The target is a nucleotidyltransferase, or possibly one domain of it. The site is a mostly helical surface with an adjoining loop, and the binder is an antibody Fv.

Target sequence: MRASEILAANRQRVLGIVEAHGARNVRVFGSVLRGADKEGSDVDLLVDMPAGTSLFDIAGLQLELQDALGIKVDLCTEGELHLLLKDEILAEARPL

Starting design: VH: QVQLQQSGPRLVRPSQTLSLTCAISGDSISNIYAGWSWIRQSPSRGLEWLGRTFYVNGFSDDYAVSVKSRITVNPDTSRNQFTLQLNSVTPEDTALYYCARYPVPTSSGNRGFDYWGQGTLVTVSS VL: QSALTQPASVSGSPGQSITISCTGTSSDIGGFNYVSWYQQHPDKAPKVLLYEVSKRASGVSSRFSGSKSGNTASLTISGLQAEDQADYHCSSYTSNSIYVFGGGTKLTVL

Backbone model:
Amino acid sequence: MRASEILAANRQRVLGIVEAHGARNVRVFGSVLRGADKEGSDVDLLVDMPAGTSLFDIAGLQLELQDALGIKVDLCTEGELHLLLKDEILAEARPL
Amino acid sequence: QVQLQQSGPRLVRPSQTLSLTCAISGDSISNIYAGWSWIRQSPSRGLEWLGRTFYVNGFSDDYAVSVKSRITVNPDTSRNQFTLQLNSVTPEDTALYYCARYPVPTSSGNRGFDYWGQGTLVTVSS
Amino acid sequence: QSALTQPASVSGSPGQSITISCTGTSSDIGGFNYVSWYQQHPDKAPKVLLYEVSKRASGVSSRFSGSKSGNTASLTISGLQAEDQADYHCSSYTSNSIYVFGGGTKLTVL
Repeated sequence: MRASEILAANRQRVLGIVEAHGARNVRVFGSVLRGADKEGSDVDLLVDMPAGTSLFDIAGLQLELQDALGIKVDLCTEGELHLLLKDEILAEARPL
Repeated sequence: QVQLQQSGPRLVRPSQTLSLTCAISGDSISNIYAGWSWIRQSPSRGLEWLGRTFYVNGFSDDYAVSVKSRITVNPDTSRNQFTLQLNSVTPEDTALYYCARYPVPTSSGNRGFDYWGQGTLVTVSS
Repeated sequence: QSALTQPASVSGSPGQSITISCTGTSSDIGGFNYVSWYQQHPDKAPKVLLYEVSKRASGVSSRFSGSKSGNTASLTISGLQAEDQADYHCSSYTSNSIYVFGGGTKLTVL
């Protein structure tokens, strides 16, 4: 099953996990957004978290999402994005 | 079964470094699904979280603002333990010190300090 | 000066129900479902009772229940028993990625 299909089937579960971590505004980018995903592709997600959020919590959210979806999740926050990459990703990313 | 065993001196002089050790059995200090914390308890402040070490592609740490300038929590993978170092202690650092595990929230873990050491009463006095 | 406010003491008679409150802010209790409760008997380490607001830890009696509303979490102990006499601590995760505790509540069983 393609990563995009797994994500679509689990949309509400993902939103619930994100909310439980105090995160919001979950968005998709990368190969899943562009329709270039294959079986075994990562899911690229972008969320908003408070400034200064610990790596422990970001890793915890990523691990919980990976457990729930059964596939690798690459989780990003705005504070982690390189300036040039941030603008491109923010313009591209779309709400889950 | 996870067990946390504490050791270290019980009397420390003002301005010296408080140093405590927490040995882990039944789990690994490198477990990516857990963080390893120090918490202290005093009559005036109750329970106070001091800091943690955790493994996410290498060890990282987080410290409470109140002690950040004086604290270090060091993992030791070869002995499966972690230490607390608190520099420049004063009598206000007199407390009962605990180590504790906090699991990362996944399908198998829950958000709370689920295993605690036995506690070490440390007195800071001349 | 605890980040979370608990009553200093509560009391009840055997068989009664009691509730211990824990009040914080939108940056901790109100913003996360990461409230936990700990029971501490004299000279012993705290023992976790509840995780994630209302989930009971393994081996914890169903007499212990938890909830939250807005910025206030609550621990309810029904069918109060003598062995419930202890200190009770709430804890929450914060938006600054640290853990804060309430000041603790001494429960006396009359």

Every structure and outcome here is computed, not measured. Numbering is sequential along each chain. Binder residues carry VH or VL, and all others belong to the target. Each round edits the running best, and only improvements carry forward.

The first round changes VH Phe54, which lies against Leu55 and Phe56, to Asn, and VL Tyr34, which grazes Ala20 and His21, to Met. How does this alter the interaction? The predicted interaction is diminished. No reliable pose emerges. Losing a ring beside two hydrophobic residues may hurt, though either edit could be responsible.

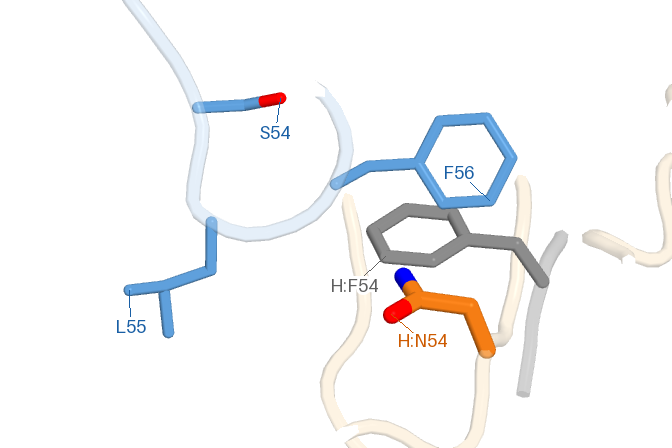
VH Phe54 to Asn, with the old side chain gray, the new one orange, and target Ser54, Leu55 and Phe56 blue. The close-ups each come from a single predicted structure, whose polar contacts are dashed; some don't hold up in repeat predictions, and the text doesn't count them.

VH Arg52 hydrogen-bonds to Ser54 and rests on Phe56, while VH Ile32 brushes Leu63 and VH Arg111 brushes His21 and Glu64. Do VH Ile32 to Val, VH Arg52 to Tyr and VH Arg111 to Lys leave the target bound more firmly? No, far less firmly, by prediction. The arrangement is uncertain, with the loss of arginine's hydrogen bond one possible cause.

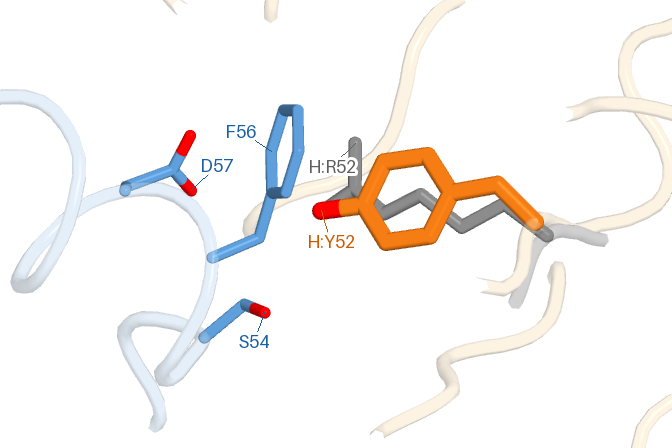
VH Arg52 to Tyr, overlaid on the earlier pose near Ser54, Phe56 and Asp57.

Is VH Arg52 to Lys alone, at that same contact with Ser54 and Phe56, likely to reinforce the interaction? No, it is likely to undermine it severely. The variant cannot be placed confidently. Lysine keeps the charge, so arginine's reach and flat, hydrogen-bonding tip probably matter.

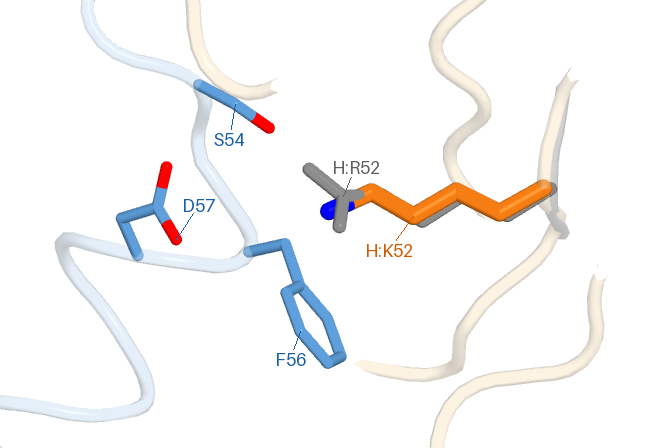
VH Arg52 to Lys, overlaid on the earlier pose near Ser54, Phe56 and Asp57.

VH Val104 sits against Phe56 and Gly60. Is VH Val104 to Leu harmful or helpful to the complex? Harmful, as modelled. There is no dependable pose, but leucine branches farther from the backbone and may fit poorly.

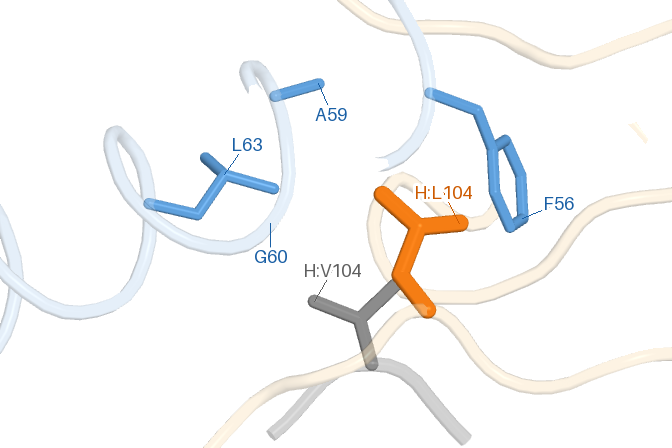
VH Val104 to Leu beside Phe56, Ala59, Gly60 and Leu63.

The next round combines VH Phe54 to Met, VL Asn33 to Trp and VL Ser97 to Tyr. The phenylalanine contacts Leu55 and Phe56, the asparagine has no steady partner, and the serine nestles against Ser54, hydrogen-bonding to its backbone. True or false: this variant binds less tightly? True, predicted binding is far weaker. Its placement is unresolved. Tyrosine might crowd the target's loop, but no edit is isolated.

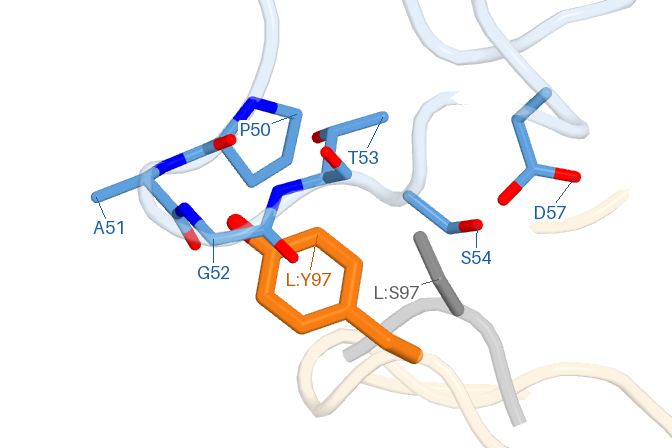
VL Ser97 to Tyr, overlaid on the earlier pose near Pro50 through Ser54 and Asp57.

VH Val56 meets Leu55 and Ala59, while VH Pro105 skims His21, Gly60 and Glu64. What do VH Val56 to Leu and VH Pro105 to Arg do to the interaction? It is predicted to be greatly diminished. No clear pose results. Added bulk or the loss of proline's rigidity could be to blame.

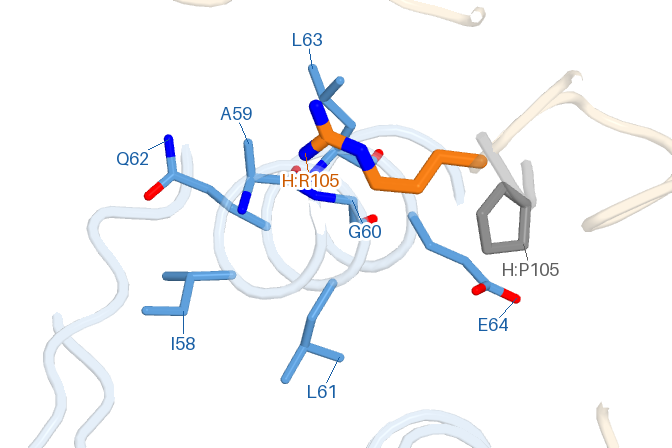
VH Pro105 to Arg, overlaid on the earlier pose along Ile58 through Glu64.

Still on the starting design, VH Ser60 just reaches Leu55, and VH Val104 contacts Phe56 and Gly60. Do VH Ser60 to Tyr and VH Val104 to Ile hold the target more firmly? Yes, more firmly in the prediction, and this becomes the running best. Tyrosine lies against Leu55, and isoleucine adds Ala59 and Leu63 to valine's contacts. Unlike leucine, it grows while keeping valine's early branch, which may suit this helix, though either edit could supply the gain.

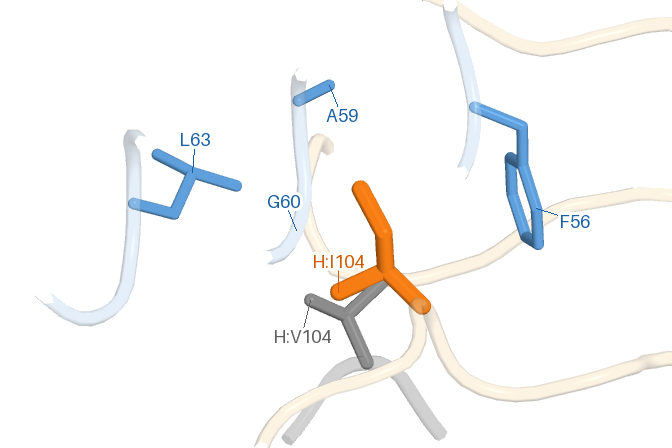
VH Val104 to Ile beside Phe56, Ala59, Gly60 and Leu63.

VH Phe54 covers Leu55 and Phe56, VH Ser107 hydrogen-bonds to Glu64 through both backbone and side chain, and VL Ser95 grazes Pro50 through Thr53. Are VH Phe54 to Met, VH Ser107 to Asn and VL Ser95 to Asn likely to reinforce the interaction? No, they are expected to undermine it badly. The new contacts are uncertain. Every variant lacking VH Phe54 fares worse, hinting that its ring matters, but each carries other edits.

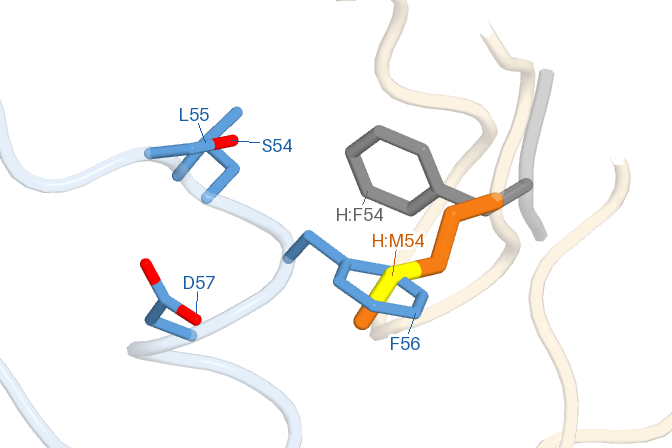
VH Phe54 to Met, overlaid on the earlier pose near Ser54 through Asp57.

VH Arg52 to Leu replaces a partner of Ser54 and Phe56, and VH Ser107 to Leu a partner of Glu64. Is the pair harmful or helpful? Harmful, by computation. VH Leu52 keeps Phe56 but loses the Ser54 bond. VH Leu107 contacts Ala20, His21 and Glu64, retaining only its backbone bond. Packing on Ala59 and Gly60 grows elsewhere, while VH Tyr60 leaves Leu55. The extra packing apparently cannot repay these losses.

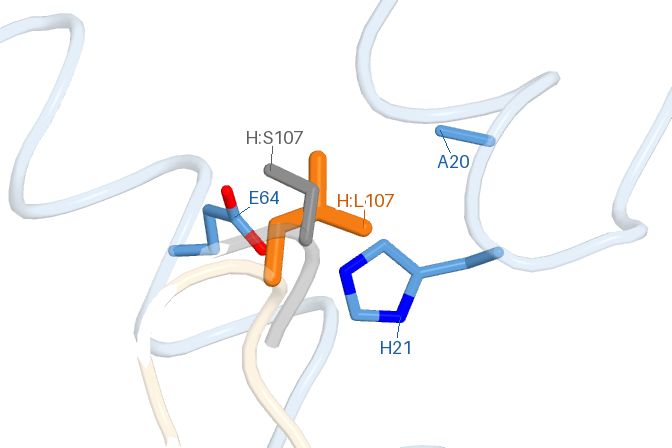
VH Ser107 to Leu beside Ala20, His21 and Glu64.

VH Pro103 only brushes Phe56. True or false: VH Pro103 to Thr binds less tightly than the running best? True, as predicted. Threonine makes no steady contact, although VH Thr106 gains Gly60. The contacts explain little, and proline may help shape the loop.

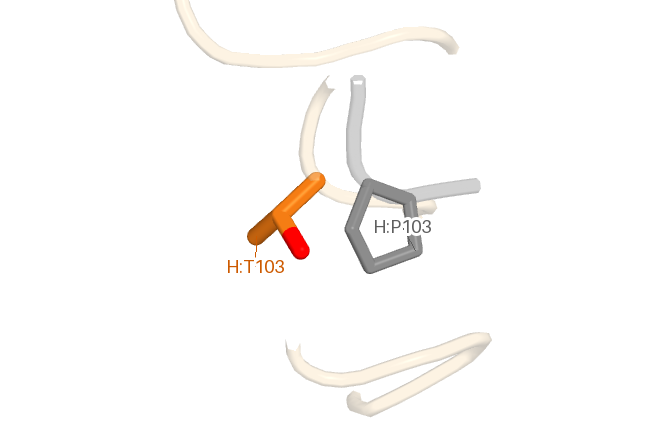
VH Pro103 to Thr, with no target residue close enough to draw.

VH Gly35 lightly touches Phe56. How does VH Gly35 to Met alter the interaction? The modelled interaction is sharply diminished. No trustworthy pose emerges, and there may simply be no room for a large side chain.

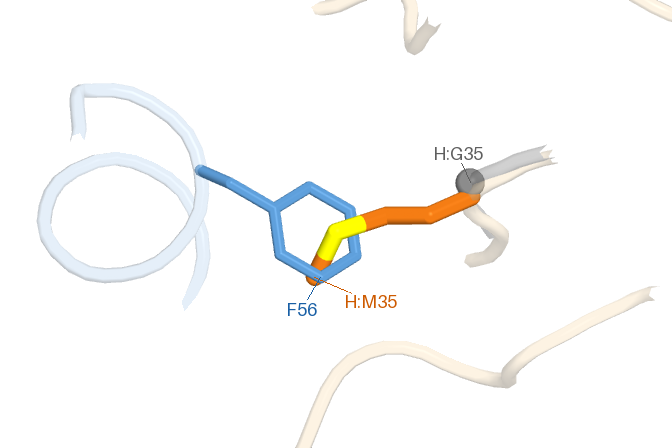
VH Gly35 to Met, overlaid on the earlier pose near Phe56.

VL Tyr93 leans on Asp57 and hydrogen-bonds to it. Does VL Tyr93 to Met leave the target bound more firmly? No, less firmly, the prediction says. Methionine scarcely meets Asp57, so the lost bond and packing probably account for the drop.

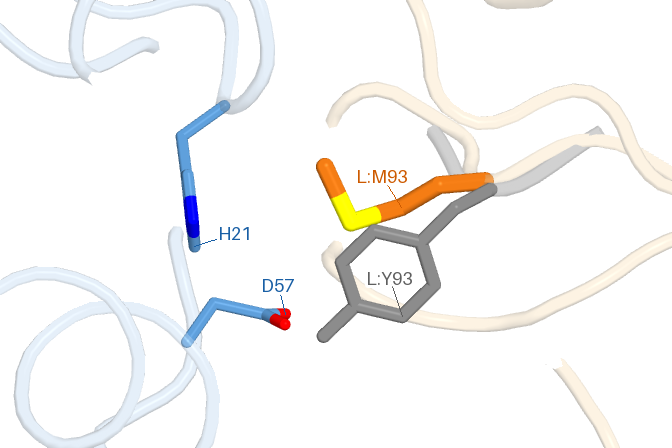
VL Tyr93 to Met near His21 and Asp57, with the old binder overlaid on the new pose.

In the running best, VH Tyr33 rests on Leu63 and hydrogen-bonds to Asp67. Is VH Tyr33 to Arg likely to reinforce the interaction? Yes, reinforcement is predicted, and the edit is kept. Arginine retains Leu63 and forms a salt bridge with Asp67, suggesting that a positive charge suits this acidic spot.

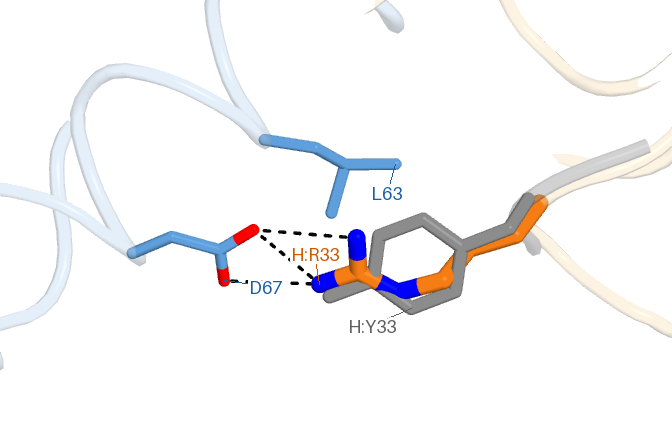
VH Tyr33 to Arg beside Leu63 and Asp67.

VL Asn96 grazes Gly52. Is VL Asn96 to Ser harmful or helpful? Neither; it is predicted to be roughly neutral, and the running best stands. Serine also grazes Gly52, while VH Ile32 loses packing against Leu63. The edited position seems peripheral.

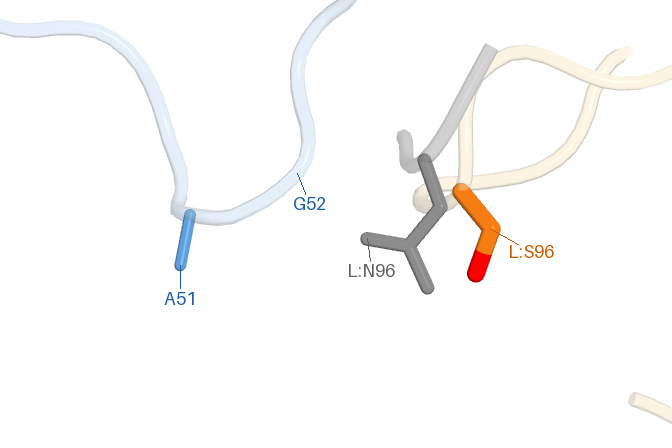
VL Asn96 to Ser beside Ala51 and Gly52.

VH Gly35 to Phe puts a ring where glycine just reaches Phe56. True or false: this variant binds less tightly? True, far less tightly by prediction. As with methionine, the pose is unresolved, again suggesting too little space.

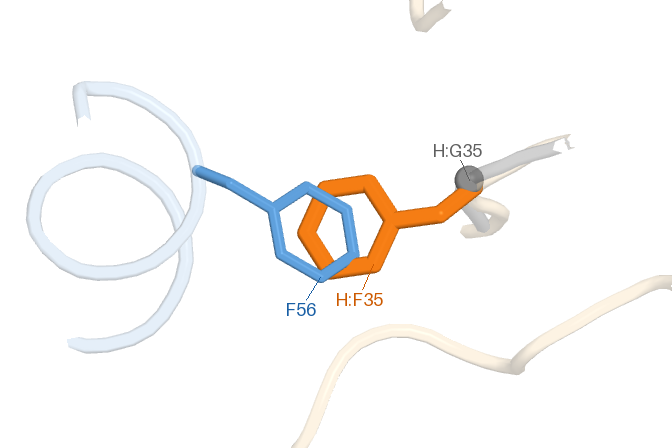
VH Gly35 to Phe, overlaid on the earlier pose near Phe56.

VH Ala34 skims Phe56, VH Thr106 contacts Gly60 and Glu64, and VL Tyr93 touches and hydrogen-bonds to Asp57. How do VH Ala34 to Met, VH Thr106 to His and VL Tyr93 to His alter the interaction? The predicted interaction is enhanced, and all three are kept. VH His106 lies against Leu63 and Glu64 and hydrogen-bonds to Asp67, while VH Met34 only brushes Phe56 and VL His93 only brushes Asp57. VH Val56 gains Ala59 as VH Ile104 loses Leu63. The new Asp67 bond may offset the lost Asp57 bond, but no single edit can be credited.

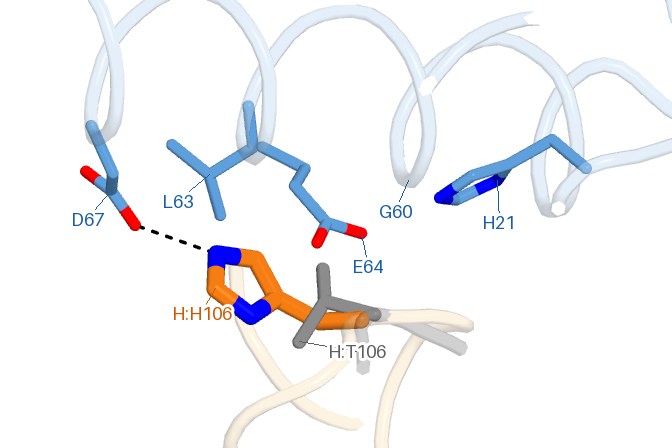
VH Thr106 to His beside His21, Gly60, Leu63, Glu64 and Asp67.

That variant is the overall best, ranking far above the start with a moderately confident predicted interface. It carries VH Arg33, VH Met34, VH Tyr60, VH Ile104, VH His106 and VL His93.

Final design: VH: QVQLQQSGPRLVRPSQTLSLTCAISGDSISNIRMGWSWIRQSPSRGLEWLGRTFYVNGFYDDYAVSVKSRITVNPDTSRNQFTLQLNSVTPEDTALYYCARYPIPHSSGNRGFDYWGQGTLVTVSS VL: QSALTQPASVSGSPGQSITISCTGTSSDIGGFNYVSWYQQHPDKAPKVLLYEVSKRASGVSSRFSGSKSGNTASLTISGLQAEDQADYHCSSHTSNSIYVFGGGTKLTVL

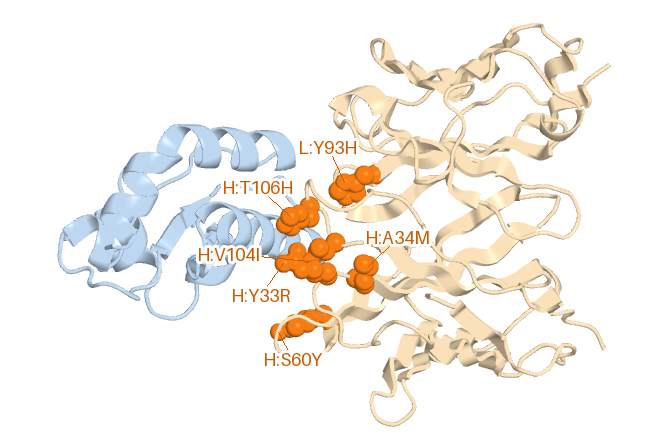
The final complex, with the target pale blue, the binder pale orange and side chains that differ from the start as orange spheres.

The predictions favor hydrophobic cover for Leu55, Phe56, Ala59 and Gly60, supplied by rings at VH Phe54, VH Tyr60 and VH Tyr102 and early-branching side chains at VH Val56 and VH Ile104. Around this patch they favor matched polar partners: VH Arg52, VH Asp62 and VL Ser97 for Ser54, a small hydroxyl at VH Ser107 for Glu64, and positive VH Arg33 with hydrogen-bonding VH His106 for Asp67. VL Ser97 also bonds to Asp57, and VL Tyr34 to the backbone of Ala20.

They disfavor replacing VH Arg52, even with lysine, adding bulk at VH Gly35, and putting threonine at VH 103, leucine at VH 104 or methionine at VL 93.